The target is a TonB C-terminal domain-containing protein from Archangium sp. Cb G35, and the binder is a 124-residue nanobody.

Target sequence: MDRPGDVVLFQEGLMEKPRLLSGPIPRYTQEALQQRVEGTFIARCIITREGETEGCCVVKPLAQAEPAATRAQEEQRYQPAVWRHMDAVILSALYEQRYTPITWQGQPLDVDYTFTITLSRHRP

Starting nanobody: QVQLQESGGGLVQAGDSLRLSCAASGRTFSIHAMGWFRQAPGKEREFVAGIDLGDGSTHYADFVKGRFTISRDNVKNTVYLQMNSLKPEDTAVYYCAAISNEYNGGEATIDNYWGQGTQVTVSS

Folding the sequences together gives this model.
């Protein structure tokens, strides 16, 4: 993934992890709960020197292809649009969130940062 | 991490009222939404009602038509479903669900938890 030359890749150890300051928390949709949506969503976004989230690129959506055996077991209930909608809900939330600016040597920078959102189902 | 215990189910006659309770225990500080689903024999689990524990907003399935009310006590971790004007078609196992989020510097988990269910049977 190509970035503008002034965007720096996040480097743990040299930069402190940003903290969420404000913005929505992604929420399970009713359909996603019914359809048992789960998995890991990964996106790379720029956290700007002002703490805004922009330029997101989805590396791993929830709605990716599933193994054939798993899909066959759930074929009567699998609705890809429900999974894609959940991807959109997560992505929309990321764009609305604000983070502490990331600094290196005291300078706030535009930083390419990896967001990992894991959705898990738990049974009693 | 989170355990949900439903109570209040039983056998009632059409037109009666019933109040279900769901108590959450464990790591409850990150729960941001709770709700109720139901499942009748041979049917898919369906959404009934949900409540946002942050702003208190509520959501209902269309079939509720004002007959059911979801609420929470002043101390979080317990939600109720007041079911009025019960009909035989409301017969089902009612499940409590909770959604929790934890964020740590661009890493998040979004978990959904379920109770064991409580049987509601409405005779004509």
């Amino acid at each position: 993934m190509d970035r503008p030359g002034d965007v720096v890749l996040f480097q743990e150890g040299l930069m402190e992890k940003p903290r969420l300051l404000s913005g929505p928390i992604p929420r399970y949709t009713q359909e996603a709960l019914q359809q048992r949506v789960e998995g890991t969503f990964i996106a790379r976004c720029i956290i700007t020197r002002e703490g805004e989230t922009e330029g997101c690129c989805v590396v791993k959506p929830l709605a990716q292809a599933e193994p054939a055996a798993t899909r066959a077991q759930e074929e009567q209930r699998y609705q890809p649009a429900v999974w894609r909608h959940m991807d959109a809900v997560i992505l929309s939330a990321l764009y609305e969130q604000r983070y502490t600016p990331i600094t290196w040597q005291g300078q706030p920078l535009d930083v390419d940062y990896t967001f990992t959102i894991t959705l898990s189902r738990h049974r009693p | 991490q989170v355990q949900l215990q439903e109570s209040g189910g039983g056998l009632v006659q059409a037109g009666d009222s019933l109040r279900l309770s769901c108590a959450a225990s464990g790591r409850t500080f990150s729960i941001h939404a709770m709700g109720w689903f139901r499942q009748a024999p041979g049917k898919e689990r369906e959404f009934v009602a949900g409540i946002d524990l942050g702003d208190g907003s509520t959501h209902y399935a269309d079939f509720v038509k004002g007959r059911f009310t979801i609420s929470r006590d002043n101390v979080k971790n317990t939600v109720y479903l007041q079911m009025n004007s019960l009909k035989p078609e409301d017969t089902a196992v009612y499940y409590c669900a909770a959604i929790s989020n934890e964020y740590n510097g661009g890493e998040a988990t979004i978990d959904n938890y379920w109770g064991q269910g409580t049987q509601v049977t409405v005779s004509s």

The site combines a target strand, Tyr113 to His122, with a loop and helix spanning Ile25 to Gln34. The nanobody's CDR3 loop pairs with the strand through backbone hydrogen bonds and rests side chains against target Ile25, Pro26, Tyr28 and Leu33.

Numbering is sequential along each chain, without an antibody scheme. Each design modifies the parent, the best design so far. All structures and binding effects here are computed rather than measured.

## Design 1: four larger side chains

Do H32Y, I99K, N101H and G106R damage binding?

Prediction: They do; binding suffers greatly.

In the parent, His32 hydrogen-bonds to target Arg27, Ile99 meets target Tyr28 and Leu33, and Asn101 and Gly106 bond to the target's backbone. The variant cannot be placed reliably. Two added positive charges may suit this surface poorly, but no replacement is isolated.

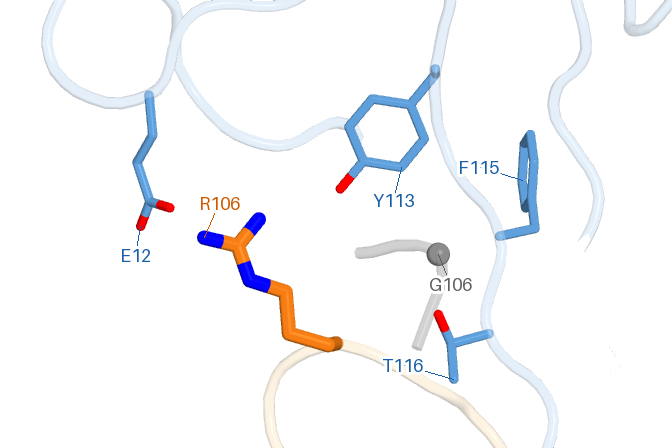
G106R, overlaid on the parent's pose, with the old residue gray, the new orange, and target Glu12, Tyr113, Phe115 and Thr116 blue. These views use one predicted model apiece and draw its polar contacts as dashes; a bond that most other predictions lack is treated as absent in the text.

## Design 2: an acid and a longer amide

Is the G105E, N112Q variant going to bind worse?

Prediction: Yes, worse.

Glu105 gains a salt bridge to target Lys17. Gln112 keeps the hydrogen bond to target Tyr28, while binder Arg45 loses its bond to target Gln34. The contacts don't clearly explain the decline, though glycine's flexibility at 105 may matter.

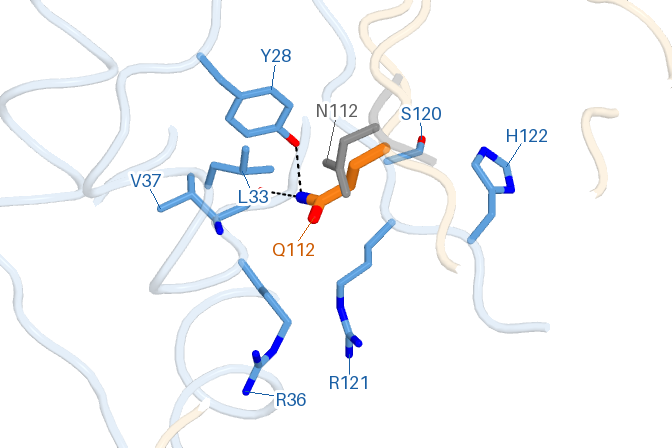
N112Q beside target Tyr28, Leu33 and Val37.

## Design 3: two leucines, two acids

Do I99L, G105D, D111E and N112L strengthen, weaken or preserve binding?

Prediction: They weaken it considerably.

Binder positions 99 and 111 keep their partners, and Asp105 reaches target Pro18 and Arg19. Leu112, lacking an amide, loses the hydrogen bond to target Tyr28. That loss could contribute, as could replacing the glycine.

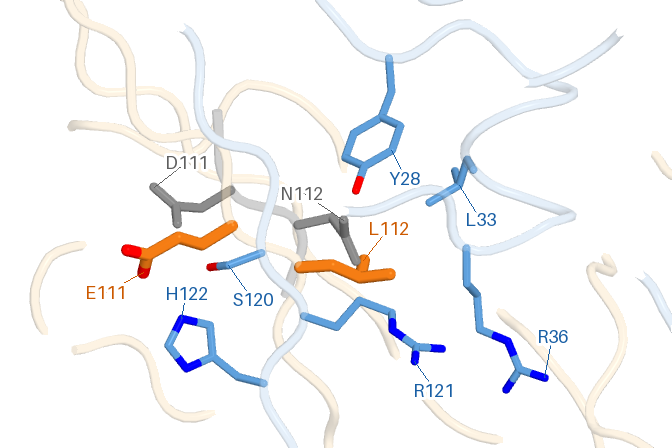
N112L and D111E near target Tyr28, Leu33 and His122.

## Design 4: valine and serine

Is the I99V, A108S variant an improvement over the parent?

Prediction: No, it's a large step backward.

The parent's Ile99 touches target Tyr28 and Leu33, and its Ala108 touches target Ile117. Shortening one and making the other polar may weaken hydrophobic packing, though there is no dependable structure to check.

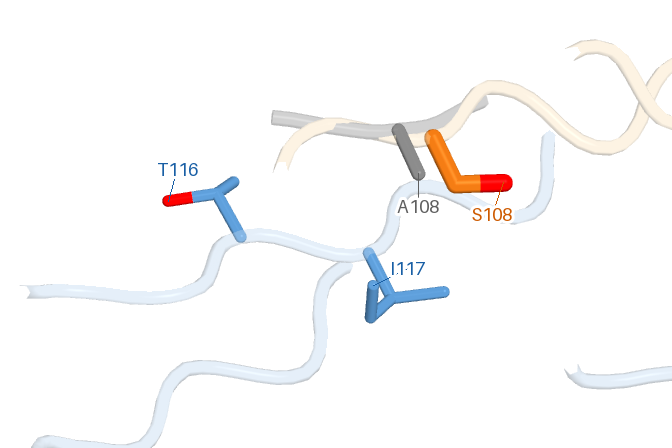
A108S beside target Thr116 and Ile117.

## Design 5: three aromatics and a leucine

How should the D52Y, N101W, I110L, N112Y variant rank against the parent?

Prediction: Below it.

Trp101 spreads across target Leu20, Ile25, Pro26 and Ile117. However, Tyr52 trades the salt bridge with target Arg27 for a hydrogen bond and packing, and target Tyr28 loses both its contact with binder position 110 and its hydrogen bond from 112. Those losses may outweigh the added coverage.

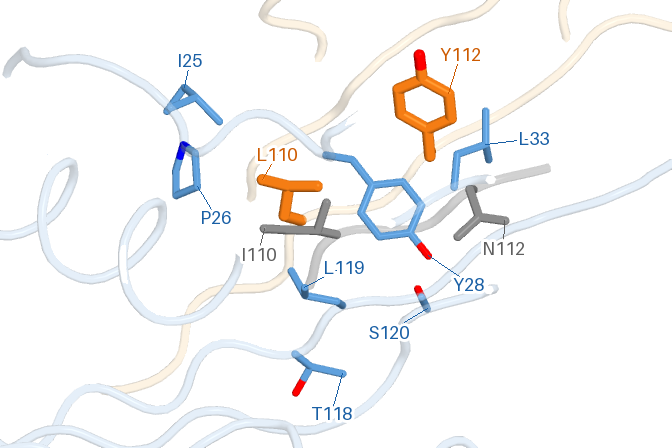
I110L and N112Y among target Pro26, Tyr28 and Leu119.

## Design 6: threonine and arginine

Is the I99T, Y103R pair affinity-enhancing, affinity-reducing or neutral?

Prediction: Strongly affinity-reducing.

The parent's Tyr103 lies against target Ile25 and Pro26, a nonpolar patch that arginine may suit poorly. Threonine also shortens the binder side chain that meets target Tyr28 and Leu33. The new contacts are too uncertain to describe.

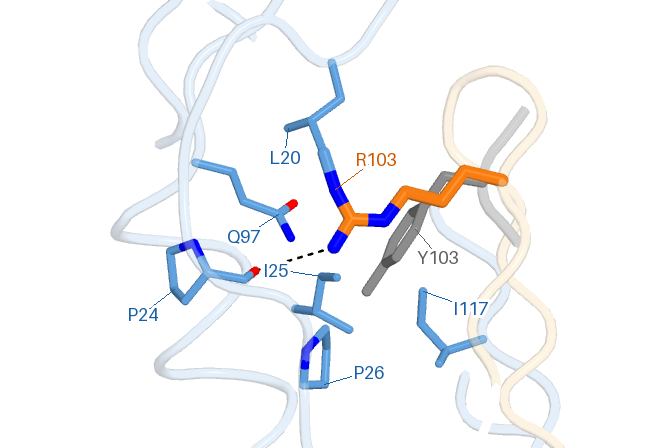
Y103R near target Leu20, Ile25 and Pro26.

## Design 7: four replacements along CDR3

Do Y103I, N104D, A108L and N112Q damage binding?

Prediction: They don't; binding improves.

Where Ala108 packed only against target Ile117, leucine also reaches Ile25 and Pro26, with strand pairing intact. Asp104 forms a salt bridge with target Lys17, where asparagine had no steady partner. Ile103 keeps target Ile25 but releases Pro26, and Gln112 retains the bond to target Tyr28.

Fuller packing and the charge pair plausibly explain the gain, though neither is tested alone. All four replacements carry forward.

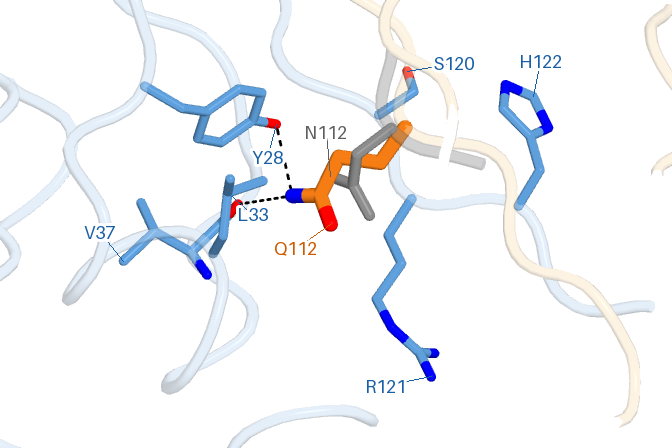
N112Q with target Tyr28, Leu33 and Arg121.

## Design 8: rings at 32 and 112

Will H32F with Q112H bind worse than the new parent?

Prediction: Yes, much worse.

Phe32 finds target Ile25, where this parent's histidine had no lasting contact. His112 keeps the backbone pairing but loses target Leu33 and the hydrogen bond to Tyr28. Either replacement could be responsible.

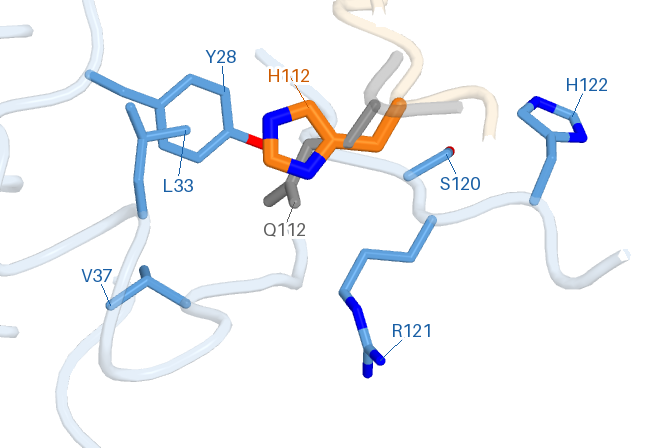
Q112H beside target Tyr28, Leu33 and Arg121.

## Design 9: two hydroxyls

What is the best estimate for G105S with D111Y: stronger, weaker or unchanged binding?

Prediction: Far weaker.

The parent's Gly105 only grazes the target, while its Asp111 hydrogen-bonds to target His122. Serine might restrict the loop, and tyrosine might disrupt that bond, but the variant gives no trustworthy arrangement to inspect.

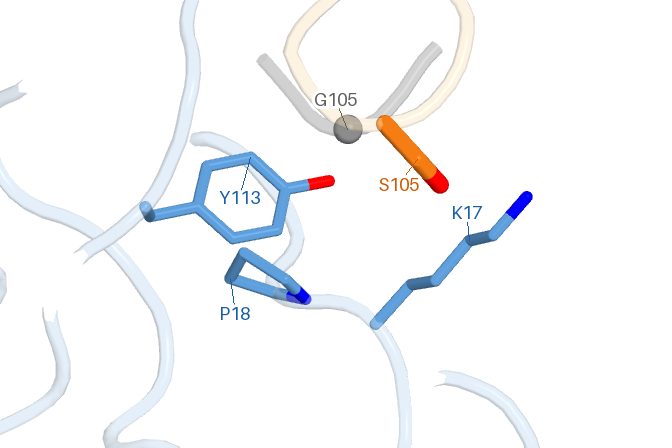
G105S near target Lys17, Pro18 and Tyr113.

## Design 10: aliphatics and asparagines

Do S57I, I99L, D104N and Q112N improve on the parent?

Prediction: No, they are a step backward.

Binder position 57 remains without a steady partner, and Leu99 still meets target Tyr28. Neutral Asn104 gives up the salt bridge to target Lys17, and the shorter Asn112 loses the bond to target Tyr28 and contact with Arg121. These two reversions seem the likelier causes.

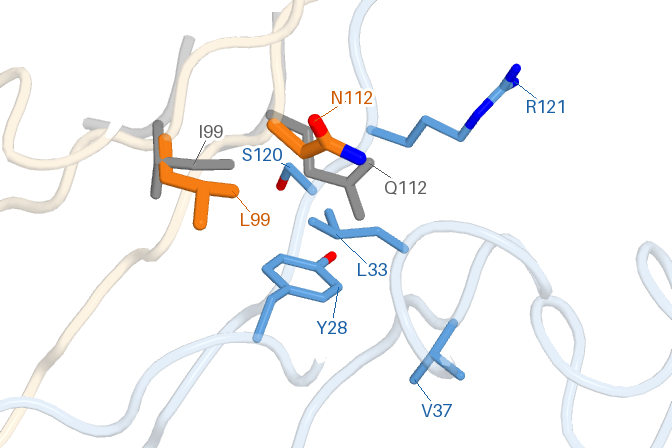
Q112N and I99L near target Tyr28 and Leu33.

## Design 11: aspartate and histidine

Where does I99D with Q112H rank against the parent?

Prediction: Above it.

Asp99 gives up isoleucine's contact with target Tyr28. His112 rests against target Tyr28 and Leu33 without glutamine's side-chain hydrogen bond. Elsewhere, binder Ile110 gains target Ile117, binder Trp114 extends the backbone pairing at target His122, and binder Arg45 no longer sits near the like-charged target Arg121.

The benefit may therefore be indirect. Design 8 also has His112 and separates those arginines, so neither feature guarantees a gain. Both replacements carry forward.

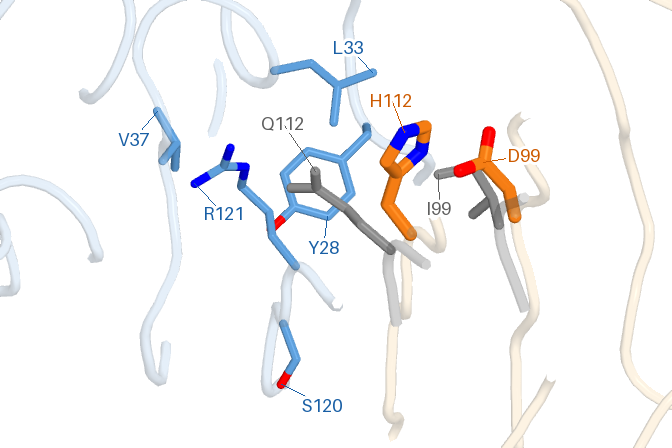
Q112H and I99D near target Tyr28, Leu33 and Arg121.

## Design 12: serine and asparagine

Should G54S with H112N be classed as affinity-enhancing, affinity-reducing or neutral?

Prediction: Affinity-reducing.

Binder position 54 has no steady contact either way, and Asn112 keeps histidine's partners. However, binder Ile110 loses target Ile117, and binder Arg45 again approaches target Arg121, suggesting a less favorable fit overall.

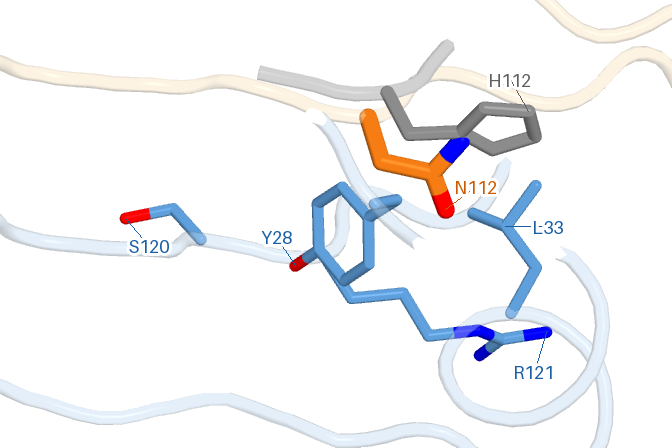
H112N beside target Tyr28, Leu33 and Ser120.

## Design 13: position 52 and the paired strand

Do D52L, G106Y, L108I and I110N harm binding?

Prediction: They do, severely.

Leucine cannot reproduce binder Asp52's salt bridge to target Arg27. Asparagine puts a polar group where Ile110 nestles among target Pro26, Tyr28, Ile117 and Leu119. Both are plausible costs, although the modelled complex is too uncertain to confirm them.

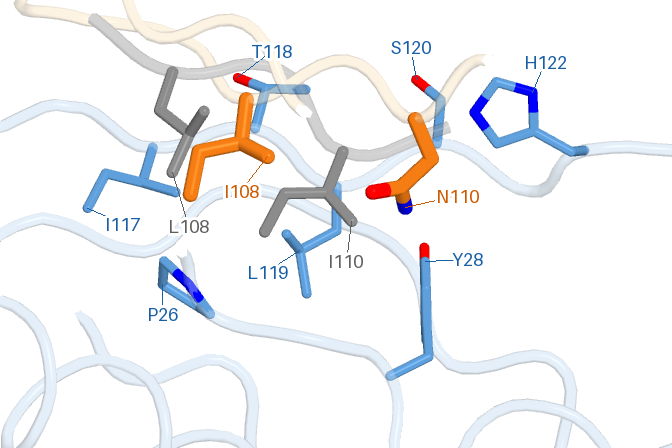
I110N and L108I among target Pro26, Tyr28, Ile117 and Leu119.

## Design 14: moving a glycine

Is the G106S, L108G variant going to bind worse?

Prediction: Yes, far worse.

Both positions keep their backbone bonds, but Gly108 abandons leucine's packing against target Ile25, Pro26 and Ile117. Binder Asp104 also loses its salt bridge to target Lys17. Strand pairing apparently cannot make up for those side-chain contacts.

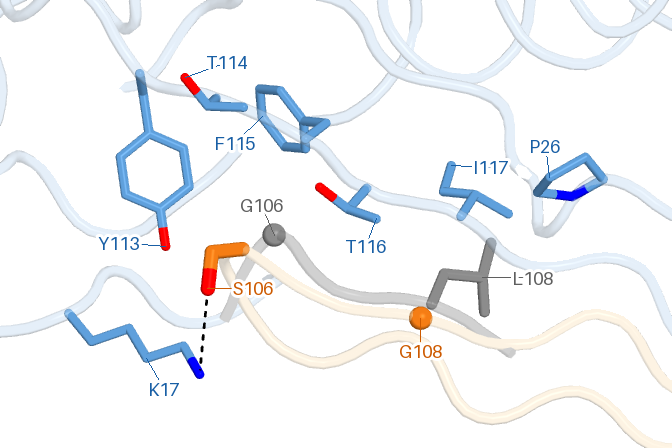
L108G and G106S near target Pro26, Tyr113 and Ile117.

## Design 15: methionine and leucine

Would I103M with G106L strengthen, weaken or preserve binding?

Prediction: Weaken it substantially.

Leu106 touches target Pro18, Tyr99, Tyr113 and Phe115 but forfeits glycine's backbone bonds. Met103 only brushes target Ile25, where isoleucine packed, and the salt bridge to target Lys17 disappears. The added bulk may displace the loop.

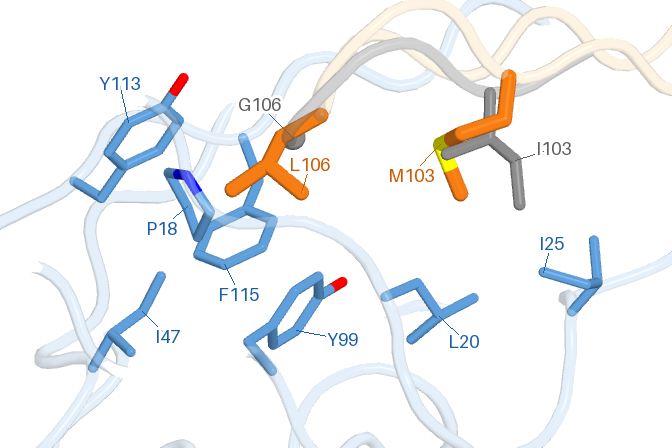
G106L and I103M among target Pro18, Ile25, Tyr113 and Phe115.

## Design 16: a valine and three rings

Are N101V, I103Y, I110F and Y113H an improvement on the parent?

Prediction: No, they are a major setback.

In the parent, Asn101 and Ile103 touch target Ile25, and binder Tyr113 touches target His122. Phenylalanine may be too bulky for Ile110's place between the target's loop and strand, but without a reliable structure the cause stays open.

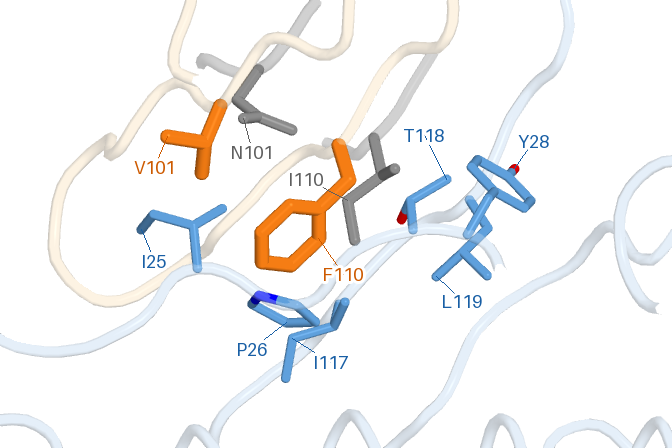
I110F and N101V near target Ile25, Tyr28 and Leu119.

## What this target wants

Design 11 is the overall best, predicted to bind far better than the start, with a confidently modelled interface. It carries I99D, Y103I, N104D, A108L and N112H.

Final nanobody: QVQLQESGGGLVQAGDSLRLSCAASGRTFSIHAMGWFRQAPGKEREFVAGIDLGDGSTHYADFVKGRFTISRDNVKNTVYLQMNSLKPEDTAVYYCAADSNEIDGGELTIDHYWGQGTQVTVSS

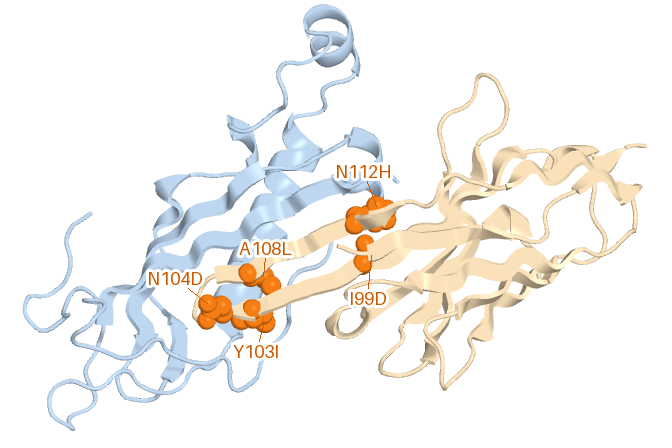
The final complex, with the target pale blue, the binder pale orange and side chains changed from the start as orange spheres.

The predictions favor a CDR3 that pairs with the target strand through binder positions 106, 108, 110 and 112. Leu108 and Ile110 supply aliphatic side chains between that strand and the loop around target Pro26, while binder Asn101 and Ile103 cover target Ile25.

They also favor acids at binder positions 52 and 104, facing target Arg27 and Lys17. Beside target Tyr28 and Leu33, binder His112 is favored together with Asp99, so the two are best treated as a pair.

Designs that replace binder Gly105 or Gly106, strip the side chain from 108, or alter Ile110 are all predicted to bind worse, although each includes other replacements. The predictions argue against adding bulk at the expense of backbone pairing or salt bridges.